Interviewer: The target is a BrnT family toxin from Acidithiobacillus: MIIRRIRWDEQKHQSSLEKHGLDFRDADWVLESHYRLDVPVVRNDEMRLQSFAYVFEVLAVLSLAHAERGEESCIISFRKASAEEREMYHEWLENDFTD

The starting antibody Fv, numbered sequentially along each chain, is: VH: EVQLVESGGGLVQPGGSLRLSCAASGFDFDIDDMNWVRQAPGKGLEWVGEIRDIASSYTTHYAESVKGRFTISRDDSKNSLYLQMNSLKTEDTAVYYCARLEIVSHRATYIPAGFDPWGQGTTVTVSS VL: DIVMTQTPLSLSVTPGQPASISCKSSQSLLSKLGFTFLNWVLQKPGQSPQRLIYEVSNRFSGVPDRFSGSGSGTDFTLKISRVEAEDVGVYYCMQVRSLTTFGQGTKLEIK

Predicted structure:
């Protein structure tokens, strides 16, 4: 059994928590969701993911930006999905998601 | 509304210093790479430099023409981007734009797609 | 640094006629993930630059379909099938493969 380690910059965590009301410590709500959509983000020399999931604890589609390094996840941003992102997520669930 | 607004331009003598500011609103500034671009009178666009987000440790890169004289910084708590210009030369006379590296969805991947938005620009004149 | 070279630098076109702008890069703009980081930018007189085309050929919302981009690797072309008065301005190719560089610009005028 592999236990995922979650890391972040604490200054960014506090700023994001104040802005969005979502604690980086709860990133597993998205990371471990069966209904998670991962969208690769190509950025310079770095590969990141923008991950989306409906999260019952918040009653919303959440958007999590993270970089994956082996067994560690570095959390960059955690917020509610925008209207556009929500539409993309729902279309994916209806058309492309497979059990 | 997604917006960038530059300020701090003005008239300065050669060898002087000036600090430009760029205020961002309407988007999550924290996760975006930011850029400065300048345009001398009657000339084309010239990239000045970039500053990346905190996940990239705020790494900066500069055009050779300004390296060592200009410094880009950001304050994510204030949604603000800055350009400190030192040892100014007459060839630094230009309109200075701030611009966000735009990320778009294409073929199920988010990719960089140029700059959007651009600010309105602020004019720097370096003259005796 | 990747150098971007545009030709021509100035173009005078009769309304309704086509226009074609060439852009060449000193290095390939194709990434190992299969994306080519070549964009086109328009600056209308007295305005800030505005986005036009991304990833060689993809028009942004609101860009008329008379604009088309093509090319690969190091050679790219922007075409306007029927130039209109509103198309006046300076067109730049722009790469974001490695940092950012612009072409010199092509000034489009109506004659």
């Amino acid at each position: 059994m592999i236990i995922r380690r979650i890391r972040w910059d604490e200054q960014k965590h506090q700023s994001s928590l104040e802005k969005h009301g979502l604690d980086f410590r709860d990133a597993d709500w998205v990371l471990e969701s069966h209904y998670r959509l991962d969208v690769p983000v190509v950025r310079n020399d770095e590969m990141r993911l923008q991950s989306f999931a409906y999260v019952f604890e918040v009653l919303a589609v959440l958007s999590l930006a993270h970089a994956e390094r082996g067994e560690e996840s570095c959390i960059i941003s955690f917020r509610k999905a925008s209207a556009e992102e929500r539409e993309m997520y729902h279309e994916w669930l209806e058309n492309d998601f497979t059990d | 509304e997604v917006q960038l607004v530059e300020s701090g331009g003005g008239l300065v003598q050669p060898g002087g210093s000036l600090r430009l500011s760029c205020a961002a609103s309407g988007f999550d500034f924290d996760i975006d790479d930011m850029n400065w671009v300048r345009q001398a009178p009657g000339k084309g666009l010239e990239w000045v430099g970039e500053i990346r987000d905190i996940a990239s440790s705020y790494t900066t890169h500069y055009a050779e023409s300004v390296k060592g004289r200009f410094t880009i910084s950001r304050d994510d708590s204030k949604n603000s981007l800055y350009l400190q210009m030192n040892s100014l030369k007459t060839e630094d006379t230009a309109v200075y734009y701030c611009a966000r590296l735009e990320i778009v969805s294409h073929r199920a991947t988010y990719i960089p797609a140029g700059f959007d938005p651009w600010g309105q620009g602020t004019t720097v004149t370096v003259s005796s | 640094d990747i150098v971007m070279t545009q030709t021509p630098l100035s173009l005078s076109v009769t309304p309704g006629q086509p226009a074609s702008i060439s852009c060449k890069s000193s290095q390939s703009l194709l990434s190992k993930l299969g994306f080519t980081f070549l964009n086109w930018v328009l600056q209308k007189p007295g305005q800030s630059p505005q986005r036009l085309i991304y990833e060689v050929s993809n028009r942004f919302s609101g860009v008329p379909d008379r604009f088309s981009g093509s090319g690969s690797g190091t050679d790219f072309t922007l075409k306007i099938s029927r130039v209109e008065a509103e198309d006046v301005g300076v067109y730049y190719c722009m790469q974001v493969r490695s940092l950012t560089t612009f072409g010199q610009g092509t000034k489009l005028e109506i004659k």

Designer: Every structure and effect on binding here is a computed prediction, not a measurement.

Interviewer: With H: and L: marking the heavy and light chains, and target residues unprefixed, what does L:L33Y do?

Designer: It is predicted to be advantageous and gives the new working design. Leucine at this CDR-L1 position touches only V42, while tyrosine also reaches E46 and M47. The broader ring probably outweighs two losses elsewhere: the H:D32 salt bridge to R43 and the H:I111 contact with V42.

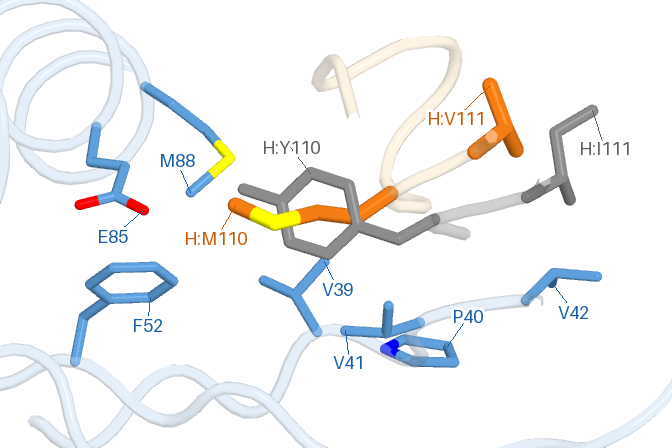
H:Y110M and H:I111V are shown with V39, P40, V41 and V42, with old side chains gray, new ones orange and target residues blue. In every panel, a dashed line is a polar contact in that particular model; the discussion ignores those that don't recur across predictions.

Interviewer: One variant precedes that one. How does H:Y110M with H:I111V compare with the starting design?

Designer: Predicted affinity is about the same, so neither substitution is kept. In CDR-H3, methionine preserves tyrosine's packing and backbone hydrogen bonds to P40 and V42, and adds F52 and M88. The shorter valine, however, only grazes V42, where isoleucine rests against it. The working design thus carries L:L33Y alone.

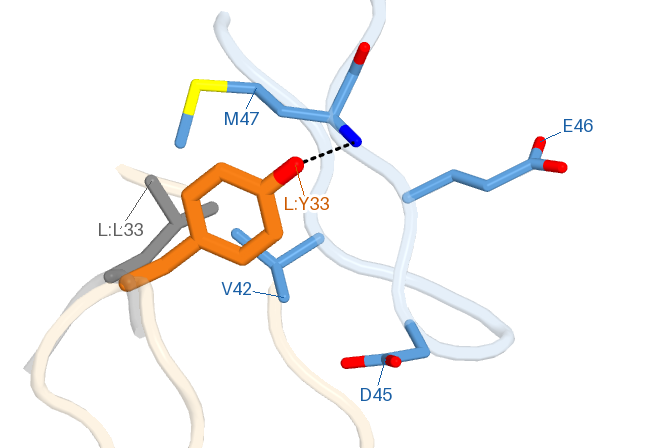
L:L33Y is shown with V42, D45, E46 and M47, the old binder overlaid on the new pose.

Interviewer: From that working design, what about H:Y110L with L:Y33L?

Designer: This variant is expected to be a weaker binder. H:L110 keeps the backbone bonds and the packing against V39 and V41, but L:L33 gives up E46 and M47, making the light-chain reversion the likelier cause.

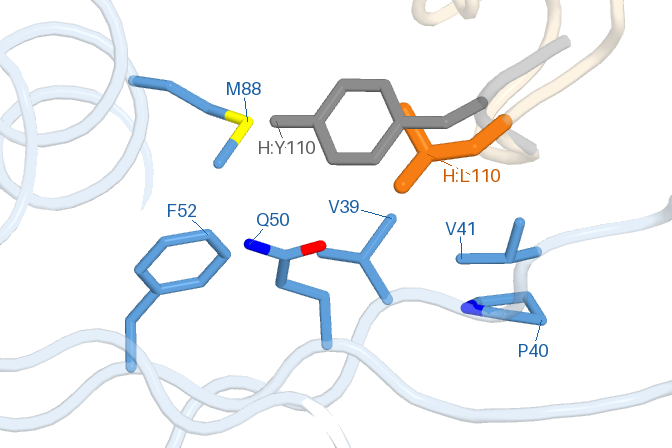
H:Y110L is shown among V39, P40, V41 and F52.

Interviewer: And H:D33Y with H:D53I?

Designer: Predicted affinity is far lower. These aspartates, in CDR-H1 and CDR-H2, both form salt bridges with R43. Tyrosine instead lies against R43 and hydrogen-bonds to E46, while isoleucine hardly reaches the target. Neutral contacts seem a poor replacement for charge pairing with this arginine.

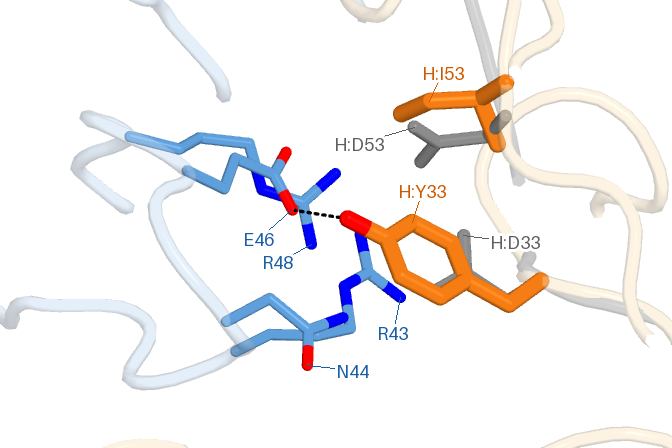
H:D33Y and H:D53I appear with R43, N44, E46 and R48, the old binder overlaid on the new pose.

Interviewer: How does H:D28K with H:D33Y fare?

Designer: The pair is predicted to be severely damaging. H:D28 has no consistent target contact, whereas H:D33 pairs with R43, so losing the latter charge is a plausible cause. The variant cannot be placed reliably on the target, leaving its contacts unknown.

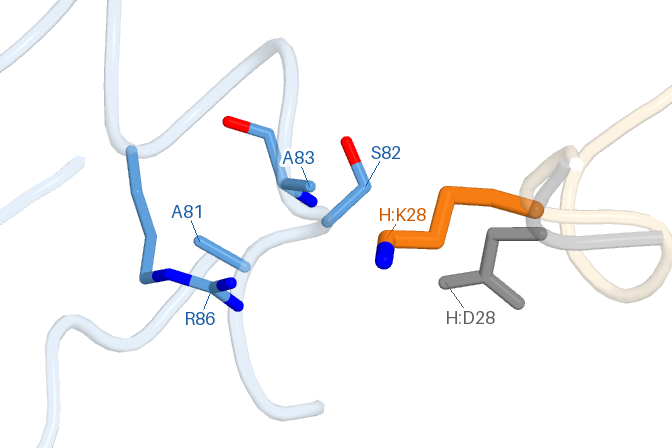
H:D28K appears near A81, S82, A83 and R86, with the variant overlaid on the earlier pose.

Interviewer: What happens with H:S56E?

Designer: It is predicted to be tolerated, but is not kept. This CDR-H2 serine only brushes N44 and R48. Glutamate sits near the similarly charged E46, which L:Y33 stops touching, though a salt bridge from H:D30 to K19 may compensate.

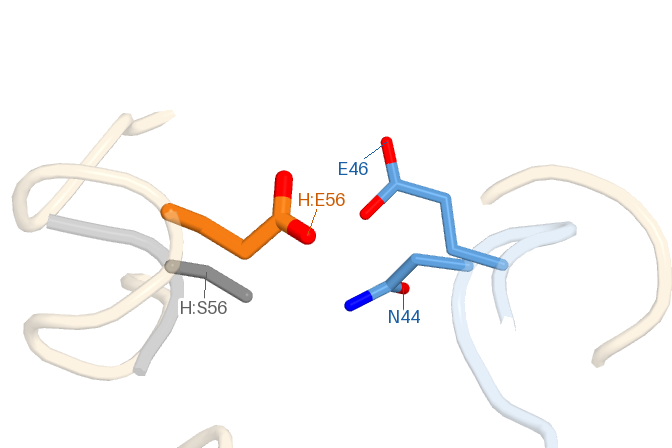
H:S56E is shown with N44 and E46, the old binder overlaid on the new pose.

Interviewer: And H:D30E?

Designer: Predicted affinity hardly moves, and the working design stands. In CDR-H1, aspartate touches K19 and hydrogen-bonds to H20, while the longer glutamate merely skims H20. Those particular contacts appear dispensable.

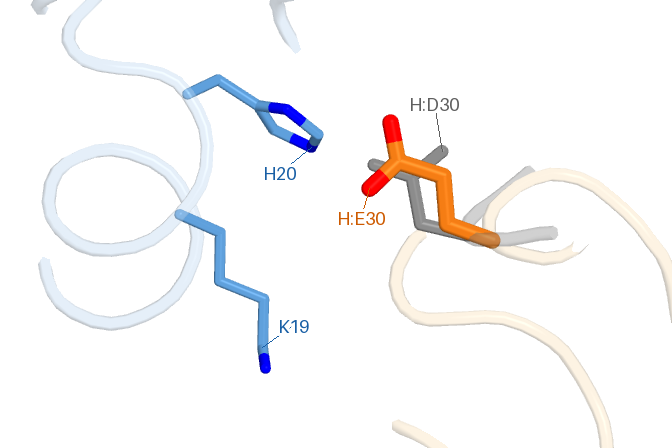
H:D30E is shown beside K19 and H20.

Interviewer: What about H:I31D with L:Y33L?

Designer: That combination is predicted to be damaging. Isoleucine in CDR-H1 only grazes R43 and R79, whereas aspartate gains a backbone hydrogen bond to R43, a hydrogen bond to S77 and a salt bridge with R79. These apparently fail to offset L:L33 losing E46 and M47, although the aspartate's own effect is not isolated.

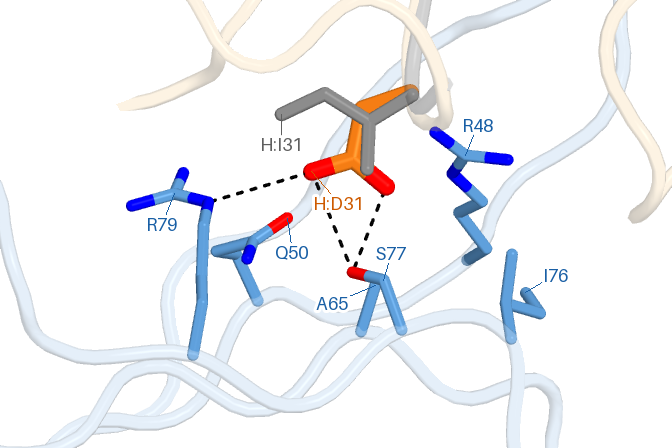
H:I31D appears with I76, S77 and R79, the old binder overlaid on the new pose.

Interviewer: And H:Y110G with L:Y33L?

Designer: Predicted affinity is lower. Glycine keeps the backbone bonds to P40 and V42 but has no side chain to lay against V39 and V41. The light-chain leucine again reaches only V42, so either loss could contribute.

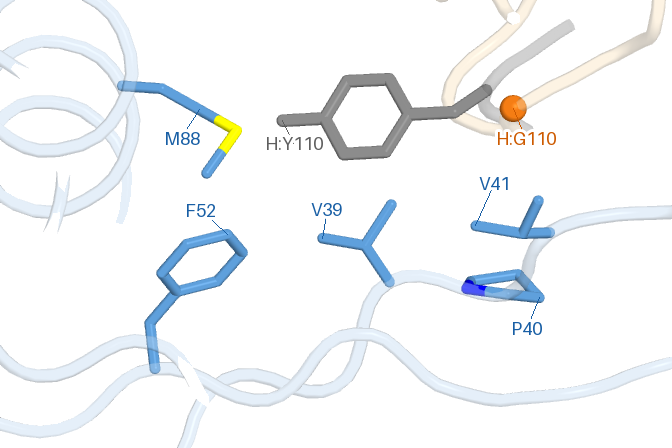
H:Y110G is shown with V39, P40, V41, F52 and M88.

Interviewer: What does H:I31V do?

Designer: It is expected to bind about equally well, so isoleucine stays. Valine trades glancing contacts with R43 and R79 for a backbone hydrogen bond to R43. Isoleucine's extra carbon seems to contribute little.

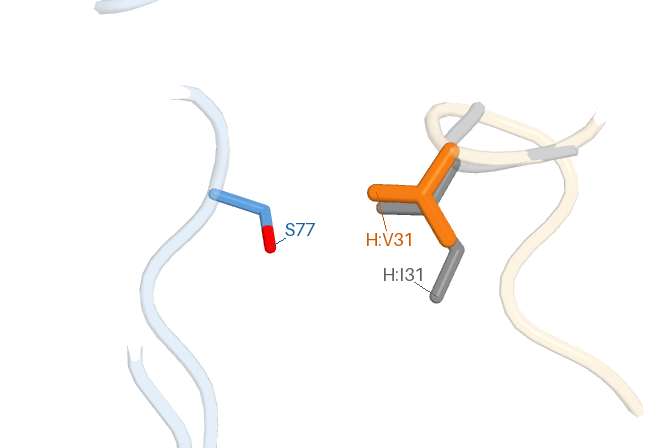
H:I31V appears beside S77, the old binder overlaid on the new pose.

Interviewer: How about H:D33S with H:D53I?

Designer: This is expected to be a much weaker binder. Both carboxylates that pair with R43 are removed, and no dependable bound arrangement emerges. Since small serine fares poorly alongside H:D53I just as bulky tyrosine does, lost charge is a likelier explanation than crowding.

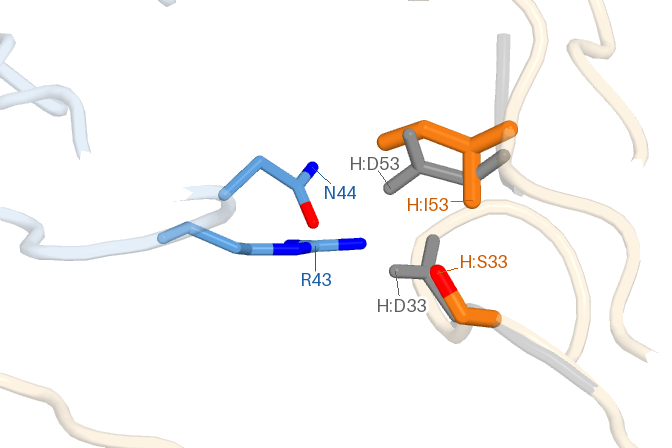
H:D53I and H:D33S appear with R43 and N44, the variant overlaid on the earlier pose.

Interviewer: And H:D53E alone?

Designer: The substitution is predicted to be tolerated, without displacing the working design. The salt bridge moves from R43 to R48, plausibly an even exchange while H:D33 remains to pair with R43.

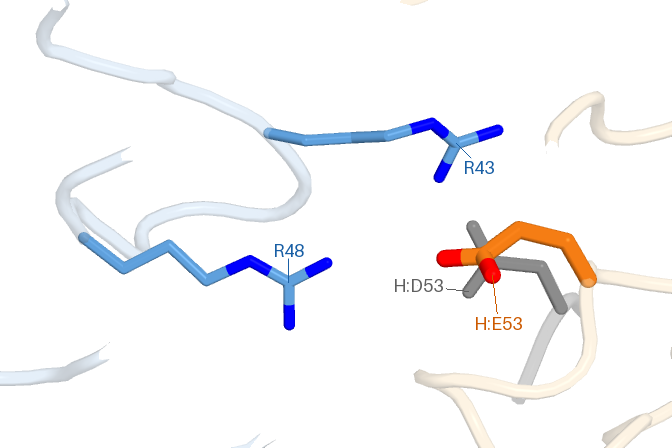
H:D53E is shown with R43 and R48.

Interviewer: What about H:S57N?

Designer: Predicted affinity is essentially unchanged, and serine stays. It makes only marginal contact with K12, and asparagine finds no regular partner, suggesting that this CDR-H2 position is peripheral.

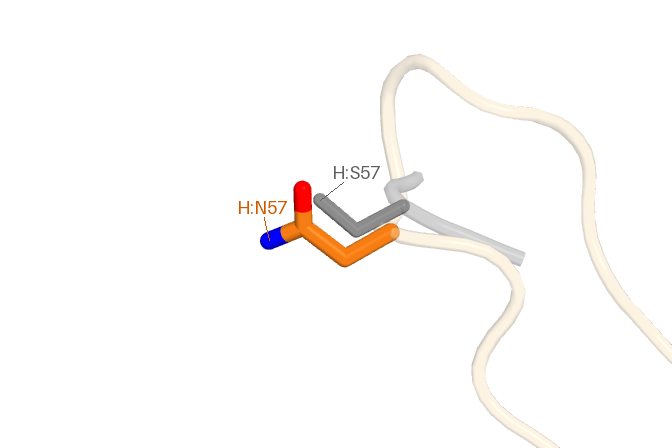
H:S57N is shown with the old binder overlaid on the new pose and no target residue near enough to draw.

Interviewer: How does H:Y110A with L:Y33F fare?

Designer: Together they are predicted to be tolerated, though neither is carried forward. Alanine loses V39 but retains V41 and the backbone bonds. Phenylalanine covers V42, E46 and M47 as tyrosine does, and adds D45. This suggests that the light-chain ring matters more than its hydroxyl, and that the H:Y110 ring is dispensable.

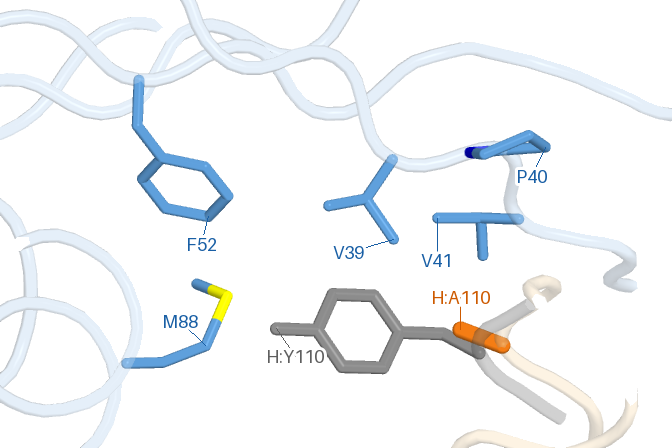
H:Y110A is shown with V39, P40, V41, F52 and M88.

Interviewer: What happens with H:I54E and H:L101E?

Designer: Predicted affinity is higher, and this becomes the working design. In CDR-H2, H:E54 hydrogen-bonds to S15, which isoleucine only brushes. In CDR-H3, H:E101 forms a salt bridge with R43 where leucine has no lasting contact, while H:D53 loses its own bridge to that arginine. Elsewhere, H:A55 gains a backbone hydrogen bond to K12, and framework H:D76 pairs with K19. Both glutamates seem suited to these polar, basic surroundings, but their contributions cannot be separated.

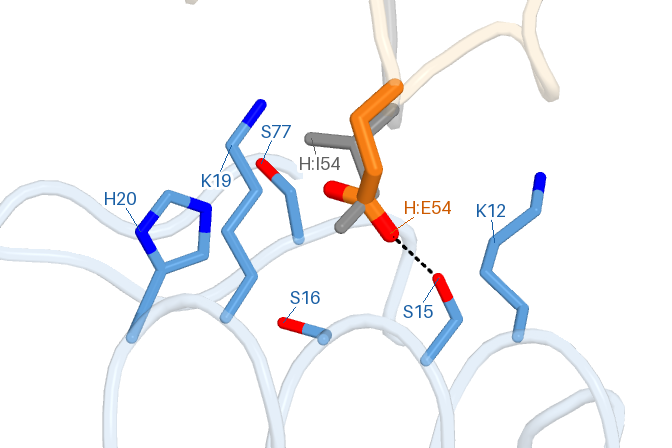
H:I54E is shown with K12, S15, S16, K19 and H20.

Interviewer: And H:Y58M with H:P112D?

Designer: The variant is expected to be a weaker binder and is set aside. Methionine in CDR-H2 loses tyrosine's hydrogen bond to K19, and the H:D76 bridge to K19 disappears too. In CDR-H3, where proline only grazes V42, aspartate bonds to that residue's backbone and pairs with R43. Further charge at R43 may not repay the losses at K19, or removing proline may loosen the loop.

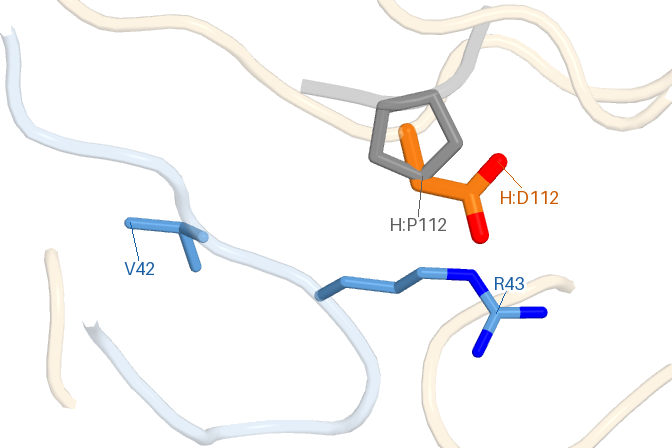
H:P112D is shown beside V42 and R43.

Interviewer: What about H:D32K with H:S56D?

Designer: The pair is predicted to be advantageous and joins the working design. H:D32 has no stable contact at this stage, and lysine just reaches E84. H:D56 turns serine's faint contact with R48 into a salt bridge, while L:F37 and L:R97 gain contacts with N44. Aspartate may fit better than the earlier glutamate, which lies near E46, but the background differs and the lysine may also contribute.

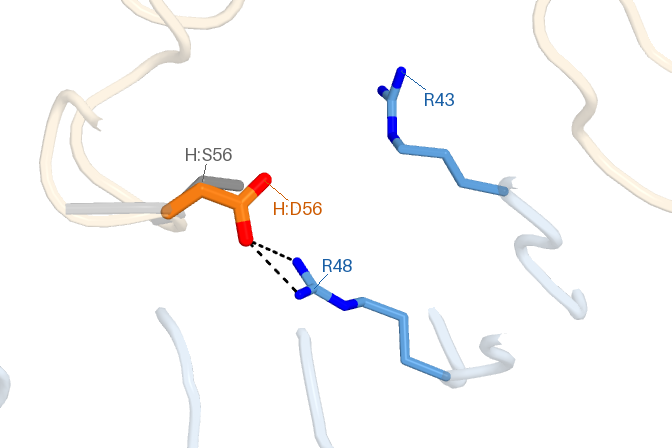
H:S56D is shown with R43 and R48.

Interviewer: Which design ranks highest overall?

Designer: The one carrying L:L33Y, H:I54E, H:L101E, H:D32K and H:S56D. It is expected to be a far stronger binder than the start, and its interface is confidently modelled. Its sequence is: VH: EVQLVESGGGLVQPGGSLRLSCAASGFDFDIKDMNWVRQAPGKGLEWVGEIRDEADSYTTHYAESVKGRFTISRDDSKNSLYLQMNSLKTEDTAVYYCAREEIVSHRATYIPAGFDPWGQGTTVTVSS VL: DIVMTQTPLSLSVTPGQPASISCKSSQSLLSKYGFTFLNWVLQKPGQSPQRLIYEVSNRFSGVPDRFSGSGSGTDFTLKISRVEAEDVGVYYCMQVRSLTTFGQGTKLEIK

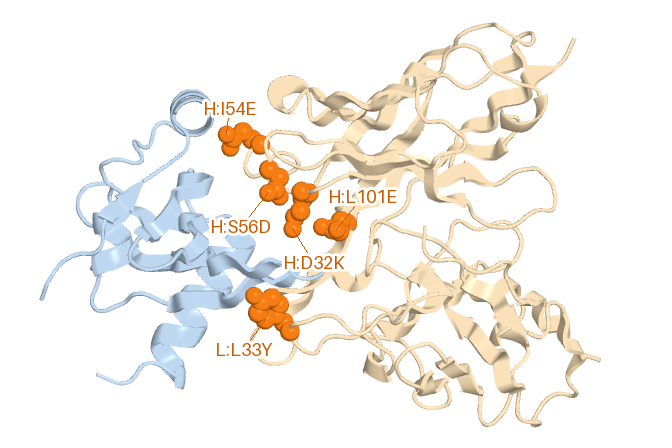
The whole final complex is shown with the target pale blue, the binder pale orange and side chains that differ from the start as orange spheres.

Interviewer: What does this target want from a binder?

Designer: The predictions favor acidic side chains facing its basic residues: H:D33 and H:E101 at R43, H:D56 at R48, and H:D30 and H:D76 at K19, with H:E54 hydrogen-bonding to S15 nearby. They also favor an aromatic ring at light-chain position 33, spread across V42 and D45 through M47. Heavy-chain position 110 pairs its backbone with P40 and V42, and appears to accept methionine or alanine as well as tyrosine.

They disfavor leucine in place of the light-chain ring and, most sharply, the combinations that remove the H:D33 charge. Extra salt bridges do not ensure higher predicted affinity when contacts with K19, or with E46 and M47, are given up alongside them.